# Antibody substitutions against a Mor transcription activator domain

The target is a Mor transcription activator domain-containing protein from Desulfovibrio vulgaris: MMAYRNAAAVLPQHLLEEIQKHVDGAFLYIPRRQEQRRRWGENSPAREEMMRRDAAIVADYLEGERVRSLSERYHLSDKAIYRIIANRK

The starting antibody Fv is: VH: EVQLVESGGGLVQPGGSLRLSCAASGFTFRSYVIHWVRQAPGKGLEWVARIGRLRGTTRYADSVKGRFTISADTSKNTAYLQMNSLRAEDTAVYYCARSPMSLDYPGGVIDYWGQGTLVTVSS VL: DIQMTQSPSSLSASVGDRVTITCRASQDVSDDRYNDLAWYQQKPGKAPKLLIYWADKLQSGVPSRFSGSGSGTDFTLTISSLQPEDFATYYCQQYESVPYTFGQGTKVEIK

The predicted pose of the binder on its target:
Amino acid sequence: MMAYRNAAAVLPQHLLEEIQKHVDGAFLYIPRRQEQRRRWGENSPAREEMMRRDAAIVADYLEGERVRSLSERYHLSDKAIYRIIANRK
Amino acid sequence: EVQLVESGGGLVQPGGSLRLSCAASGFTFRSYVIHWVRQAPGKGLEWVARIGRLRGTTRYADSVKGRFTISADTSKNTAYLQMNSLRAEDTAVYYCARSPMSLDYPGGVIDYWGQGTLVTVSS
Amino acid sequence: DIQMTQSPSSLSASVGDRVTITCRASQDVSDDRYNDLAWYQQKPGKAPKLLIYWADKLQSGVPSRFSGSGSGTDFTLTISSLQPEDFATYYCQQYESVPYTFGQGTKVEIK
């Protein structure tokens, strides 16, 4: 858990005043920056490309593309295509 | 009750244009691929076109490519077939049809057909 | 394009007969798991009705006297005991690739 920190001690005055327009007299959780939540390999370019590929395969399948056509287009075996579809269930 | 009701058929001269409509009800329209399939009088079935509902991908039979355009308007639960440069061989009953977009069901198979609308292309 | 050829083009049969209709695809319509082949029934003046998909799966609400078999390029629709309501034209359809194509139809008539 993140420790309590006084906003007046951490933030510039003008940001504090902007926050106070929305919330005052309360405790506010500030999430870590997006990049600090990444795991080794989780958001790598290769993993992100594979996830986009898999989503495209499922969308094509749902719109009527057959496994043999997807196998040829994406250079995967029929078994791999069916595995990708099964993982989305 | 599932319904697909085609309209807009009629008599048209060669080279003319016609727009068919397919009004859908009784199911979630955007969850189904929509097809048009035609049947010339006394003849067999010929698939014409389909439209997907996620990416909107269209596919056409070679005999109609460049002349026909399939579209769908989810807000109106209606699919359309715009037919241009009509020829005598386009004379047929045109069926609107659907395929489930499902991981557990084949996407190219038609599970429900409308009753069709007749298009006659004649001088 | 995948051409679908049905045999016979027509047949005459009596109520209670076993009827067999064949469908041949010009190319393999199968993948590692499924055969992309469907069967439809059409009565005069009516829209077609789905009977079988994946070559051998019975659509909900279709009587069990209908069955499908086959793989690759050769498929069969069987009606084990023909009933009066089964006199119709039957079509096979491949949905392995666009354009989707149908067989020319098999008309089943009363003998």
């Amino acid at each position: 858990m993140m420790a309590y920190r006084n906003a007046a001690a951490v933030l510039p005055q003008h940001l504090l005043e902007e926050i106070q327009k929305h919330v005052d007299g309360a405790f506010l959780y500030i999430p870590r920056r997006q990049e600090q939540r990444r795991r080794w390999g989780e958001n790598s370019p290769a993993r992100e490309e594979m996830m986009r590929r898999d989503a495209a395969i499922v969308a094509d399948y749902l719109e009527g593309e057959r496994v043999r056509s997807l196998s040829e287009r994406y250079h995967l075996s029929d078994k791999a295509i069916y595995r990708i579809i099964a993982n989305r269930k | 009750e599932v319904q697909l009701v085609e309209s807009g058929g009629g008599l048209v001269q060669p080279g003319g244009s016609l727009r068919l409509s397919c009004a859908a009800s009784g199911f979630t329209f955007r969850s189904y691929v929509i097809h048009w399939v035609r049947q010339a009088p006394g003849k067999g079935l010929e698939w014409v076109a389909r439209i997907g509902r996620l990416r909107g991908t269209t596919r056409y039979a070679d005999s109609v490519k460049g002349r026909f355009t399939i579209s769908a308007d989810t807000s109106k639960n209606t699919a359309y077939l715009q037919m241009n440069s009509l020829r005598a061989e386009d004379t047929a009953v045109y069926y609107c049809a659907r395929s489930p977009m499902s991981l557990d069901y084949p996407g190219g198979v038609i599970d429900y057909w409308g009753q069709g609308t007749l298009v006659t292309v004649s001088s | 394009d995948i051409q679908m050829t049905q045999s016979p083009s027509s047949l005459s049969a009596s109520v209670g007969d076993r009827v067999t209709i064949t469908c041949r695809a010009s190319q393999d319509v199968s993948d590692d798991r499924y055969n992309d082949l469907a069967w439809y029934q059409q009565k005069p003046g009516k829209a077609p009705k789905l009977l079988i998909y994946w070559a051998d799966k019975l659509q909900s609400g279709v009587p069990s006297r209908f069955s499908g078999s086959g793989s690759g390029t050769d498929f069969t629709l069987t009606i084990s005991s023909l009933q009066p309501e089964d006199f119709a034209t039957y079509y096979c359809q491949q949905y392995e690739s666009v354009p989707y194509t149908f067989g020319q139809g098999t008309k089943v008539e009363i003998k």

Antibody residues are labelled HC (heavy chain) or LC (light chain) and numbered sequentially along each chain; unlabelled residues are the target's. All structures and binding outcomes here are computed, not measured.

The site spans a helix carrying Y61, L62 and E63, the loop from G64 to R66, neighbouring R68, and a later stretch including D78, Y82 and K89. Initially, CDR-H2 gathers around E63, CDR-H3 meets L62 and K89, and CDR-L1 reaches R68, D78 and Y82. Each variant is compared with the reference, meaning the best design so far.

## 1. LC D32S

LC D32, in CDR-L1, rests against D78 and hydrogen-bonds to it through its backbone. With serine, predicted binding is improved, and this variant becomes the reference.

Both contacts persist, and HC R50 gains a hydrogen bond to the G64 backbone. Serine probably helps by removing a negative charge beside another while staying small and polar.

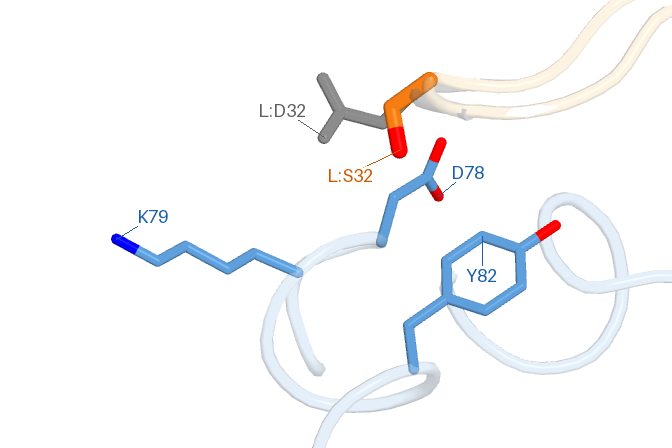
LC D32S near target D78, K79 and Y82, with the old side chain gray, the new one orange and target residues blue. These views use one predicted model apiece and draw its polar contacts as dashes; only those that persist from model to model count as bonds in the text.

## 2. HC R53L and HC M101V

HC R53 in CDR-H2 makes a backbone hydrogen bond to E63, while HC M101 in CDR-H3 lies against L62. The variant ranks higher, so both substitutions carry forward.

HC L53 only grazes E63, and HC V101 keeps the L62 contact. Packing around E63 shifts from HC V33 and HC L54 to HC R55 and HC T57. Compact valine may suit L62 better than flexible methionine, but neither substitution can be credited alone.

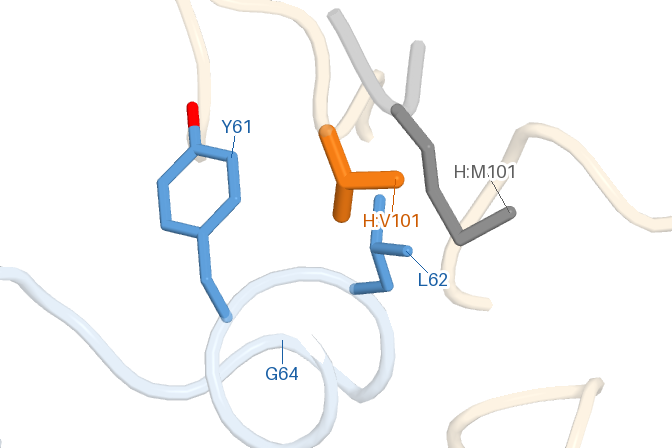
HC M101V near target Y61, L62 and G64, with the old binder overlaid on the new pose.

## 3. HC P100A, LC R33Y and LC E96D

HC P100 in CDR-H3 has no lasting target contact, LC R33 leans on Y82, and LC E96 in CDR-L3 forms a salt bridge with R68. Together the substitutions improve predicted binding, giving a new reference.

HC A100 remains out of contact, LC D96 preserves the bridge, and LC Y33 touches both K79 and Y82. HC D104 loses its bridge to K89. An aromatic ring plausibly suits the lysine and tyrosine surface better than a positive arginine, though its contribution is not isolated.

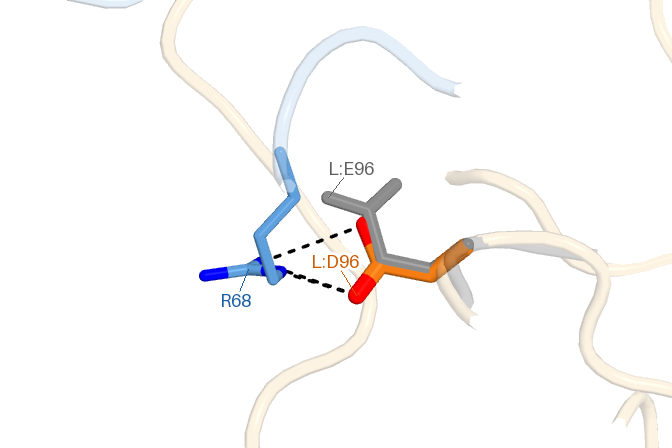
LC E96D beside target R68.

## 4. HC G107Y

HC G107 in CDR-H3 hydrogen-bonds to R66 through its backbone. Tyrosine leaves predicted binding unchanged, and the reference stays.

The bond disappears and the ring merely brushes Y61 and R66. The loop seems to accommodate the bulk without making use of it.

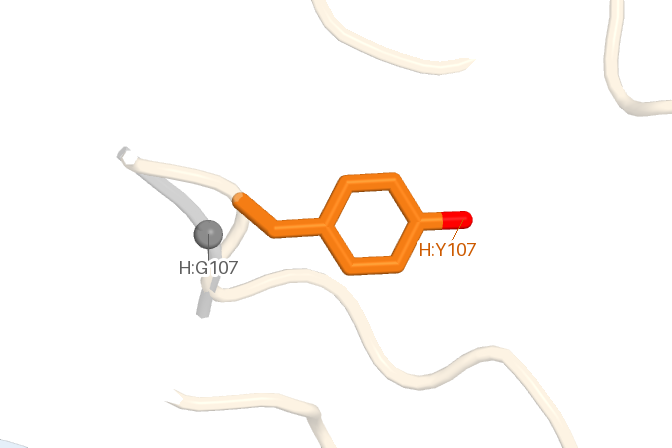
HC G107Y, with no target residue near enough to draw.

## 5. HC D104R

HC D104, in CDR-H3, now has only glancing contact with K89. The arginine variant ranks about level with the reference and is not adopted.

It puts a positive charge near K89 at no evident cost, perhaps because both long side chains can move apart.

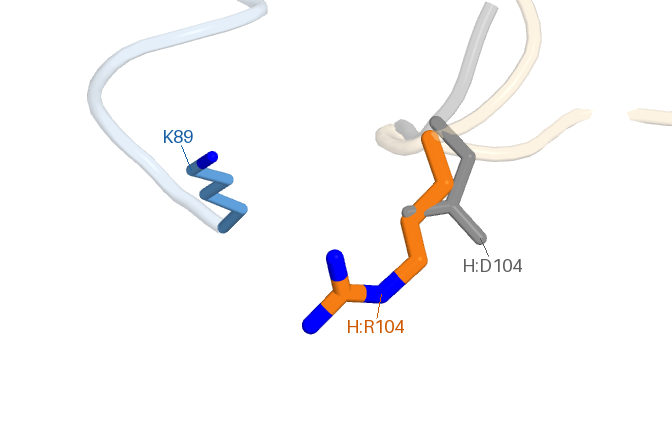
HC D104R beside target K89.

## 6. HC D104N

The same aspartate, at the fringe of K89, becomes neutral asparagine. Predicted binding is again unchanged, so aspartate stays.

HC N104 settles against K89, and HC V101 picks up Y61. Negative, positive and neutral residues all fare similarly, suggesting that charge matters little here.

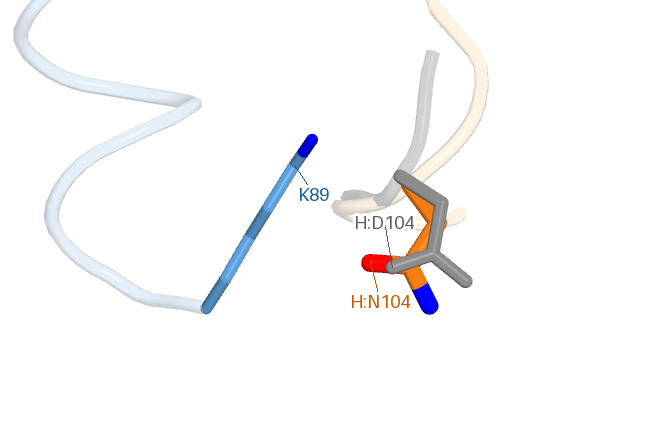
HC D104N beside target K89.

## 7. HC G52L and LC Y100E

HC G52 in CDR-H2 scarcely reaches E63, and LC Y100 in CDR-L3 sits against R66. Predicted binding is sharply reduced, and both substitutions are dropped.

HC L52 presses on E63 and LC E100 forms a salt bridge with R66. However, HC R50 loses G64 and E65 and ends up near the like charge of R66. Leucine may crowd the loop, or replacing the ring with an acid may disturb its surroundings; the pair cannot separate these explanations.

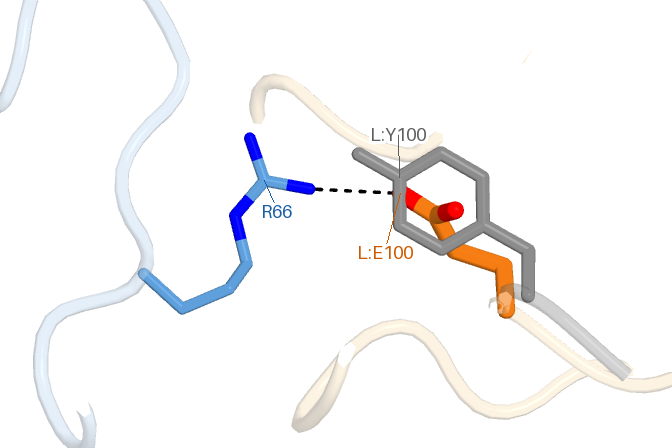
LC Y100E beside target R66, with the old binder overlaid on the new pose.

## 8. HC V101L and LC S30N

HC V101 contacts L62, and LC S30 in CDR-L1 makes a backbone hydrogen bond to R68. This variant ranks lower and is set aside.

Both interactions survive, but HC L103 moves off L62 toward I85 and A86. A larger residue at HC 101 may displace it, which would fit the earlier gain when methionine became valine. The asparagine could equally be responsible.

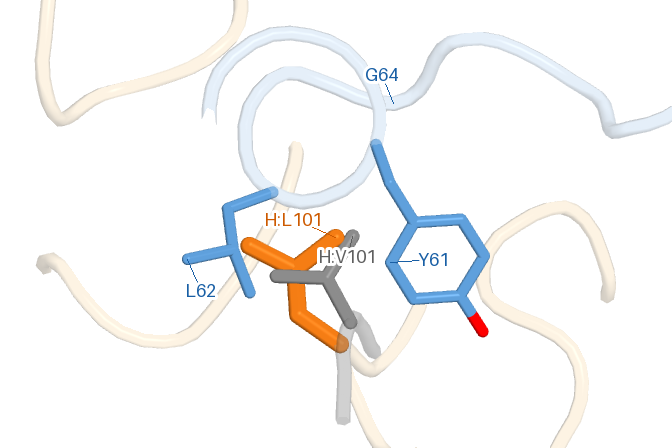
HC V101L near target Y61, L62 and G64.

## 9. HC T57D

HC T57 in CDR-H2 packs against E63 and hydrogen-bonds to it through both backbone and side chain. Aspartate makes no appreciable difference to predicted binding, and threonine is retained.

The side-chain bond goes, and the new charge lies near acidic D60 and E63. The surviving backbone bond and packing may be what matter most here.

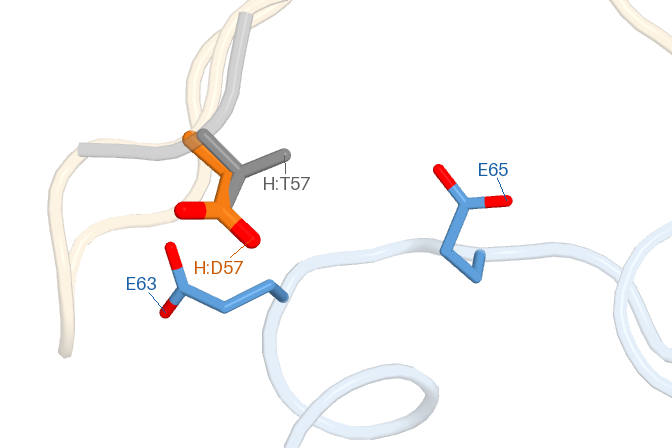
HC T57D near target E63 and E65.

## 10. HC S102N

The backbone of HC S102, in CDR-H3, hydrogen-bonds to Y61. With asparagine the design ranks about the same, leaving the reference in place.

That bond fades and HC L103 leaves L62, while HC D104 regains its K89 bridge. The loop appears to exchange contacts without net benefit.

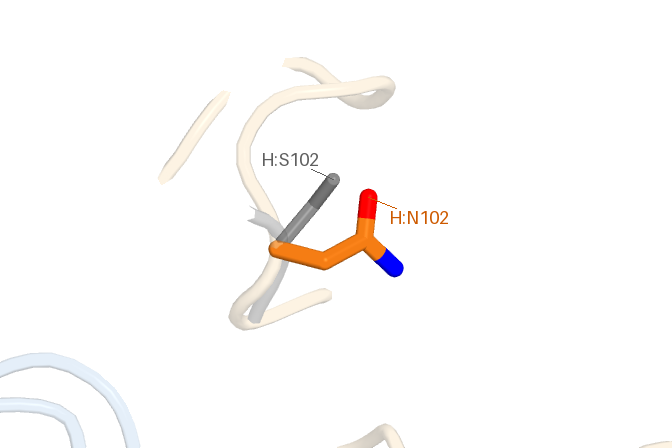
HC S102N, with no target residue near enough to draw.

## 11. LC D96V

LC D96 lies against R68 and forms a salt bridge with it. Predicted binding holds steady with valine, which is not carried forward.

Valine keeps the packing without the charge pair, while HC V101 gains Y61 and HC D104 bridges to K89. Either the R68 bridge is worth little or these gains offset its loss.

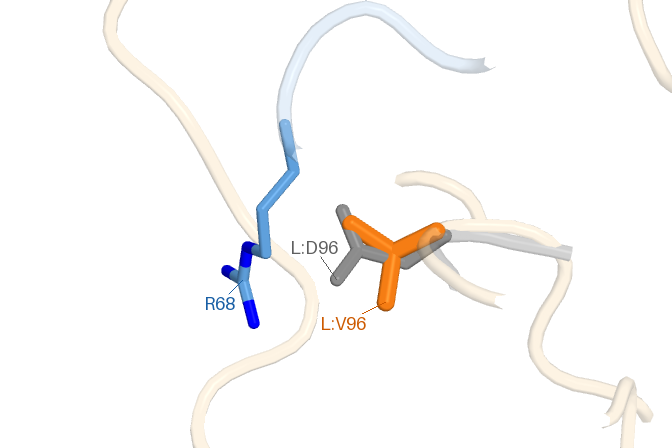
LC D96V beside target R68.

## 12. HC R50I and LC Y100F

HC R50 in CDR-H2 contacts G64, hydrogen-bonds to its backbone and pairs with E65; LC Y100 touches R66. Predicted binding is unchanged, as is the reference.

HC I50 makes no persistent contact, LC F100 stays on R66, and HC L53 gains a backbone bond to E63. Losing the HC R50 contacts therefore seems insufficient to explain variant 7, pointing instead to crowding, repulsion or the missing ring.

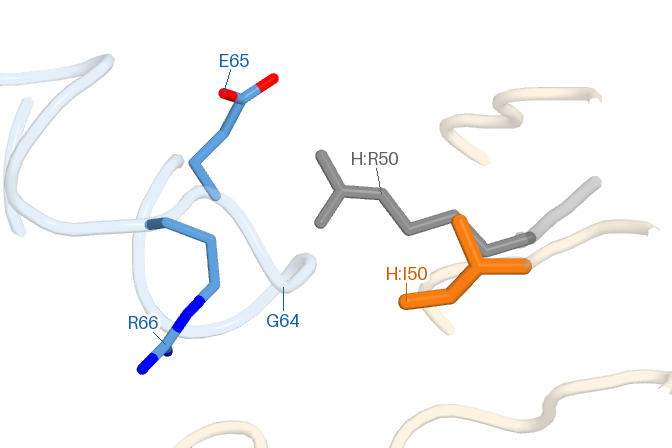
HC R50I near target G64, E65 and R66.

## 13. LC Y95D

LC Y95 in CDR-L3 holds R66 through a backbone hydrogen bond. The aspartate variant ranks alongside the reference and does not replace it.

It keeps that bond and adds a salt bridge with R66. The cost of taking the charges out of water may cancel their attraction.

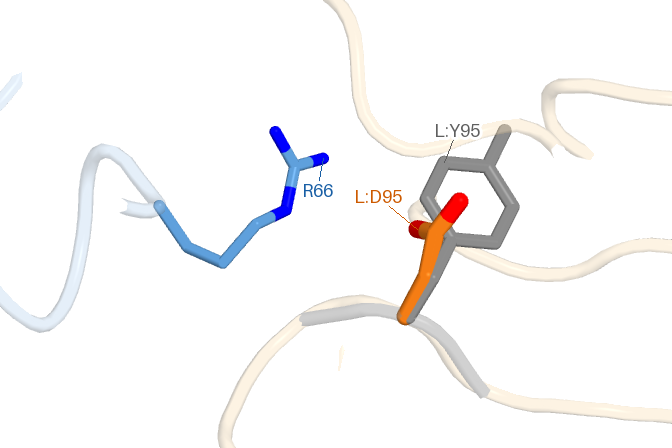
LC Y95D beside target R66.

## 14. HC L53S, HC G107Y and LC Y33R

HC L53 is at the edge of E63, HC G107 bonds to R66 through its backbone, and LC Y33 covers K79 and Y82. The combination ranks far lower and is discarded.

HC S53 stays marginal, and LC R33 keeps Y82 but loses K79. HC Y107 now contacts Y61, R66 and Y82, hydrogen-bonding to the last. Since HC G107Y alone was neutral, suspicion falls on the other substitutions, or on tyrosine fitting differently in their company. A preference for LC Y33 would agree with variant 3.

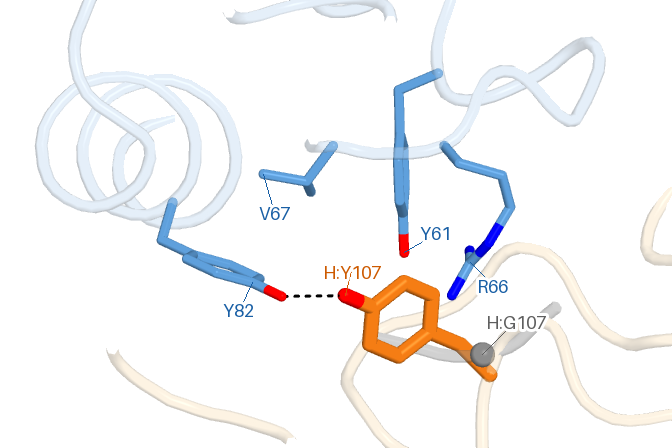
HC G107Y among target Y61, R66, V67 and Y82.

## 15. HC G56K, HC L103K and LC D28E

HC G56 in CDR-H2 and LC D28 in CDR-L1 make backbone hydrogen bonds to E63 and R68 respectively, while HC L103 touches L62 and K89. Predicted binding is essentially unchanged, so none of these substitutions is kept.

HC K56 preserves its bond, HC K103 moves to R88, and LC E28 all but leaves R68. The contacts do not explain why these losses cost so little.

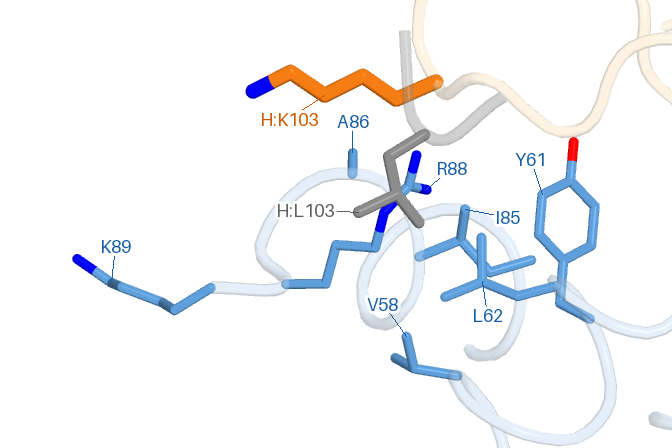
HC L103K near target Y61, L62, I85, R88 and K89.

## What this target wants

The best design is variant 3: VH: EVQLVESGGGLVQPGGSLRLSCAASGFTFRSYVIHWVRQAPGKGLEWVARIGLLRGTTRYADSVKGRFTISADTSKNTAYLQMNSLRAEDTAVYYCARSAVSLDYPGGVIDYWGQGTLVTVSS VL: DIQMTQSPSSLSASVGDRVTITCRASQDVSDSYYNDLAWYQQKPGKAPKLLIYWADKLQSGVPSRFSGSGSGTDFTLTISSLQPEDFATYYCQQYDSVPYTFGQGTKVEIK

It carries HC R53L, HC P100A, HC M101V, LC D32S, LC R33Y and LC E96D. It ranks far above the start, with a confidently predicted interface.

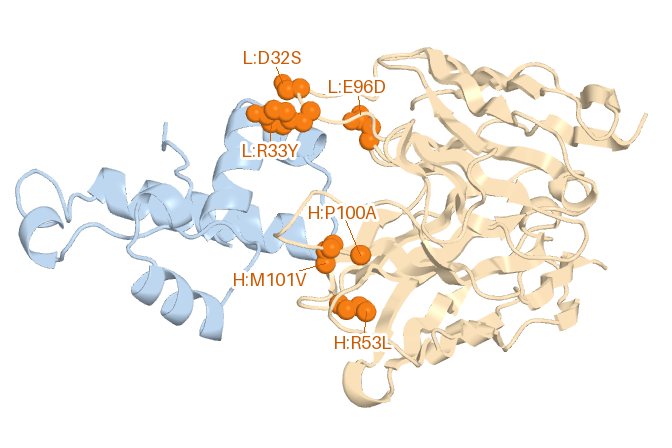
The final complex, with the target pale blue, the binder pale orange and the substituted side chains as orange spheres.

The modelled interface rests on backbone hydrogen bonds from HC 54 to 57 to E63, hydrophobic contact with L62, CDR-L1 packing around Y82, and contacts with R66 and R68.

The predictions favor a small, neutral polar residue at LC 32, facing D78. Less certainly, since these changed in groups, they favor an aromatic at LC 33 over K79 and Y82, compact valine at HC 101 against L62, and leucine at HC 53.

Charge matters less than the charged surface suggests: changing it at HC 57, HC 104, LC 95 or LC 96 leaves predicted binding about the same. The predictions argue against pairing bulk at HC 52 with an acid replacing the LC 100 ring, enlarging HC 101 and LC 30 together, or combining HC S53, HC Y107 and LC R33.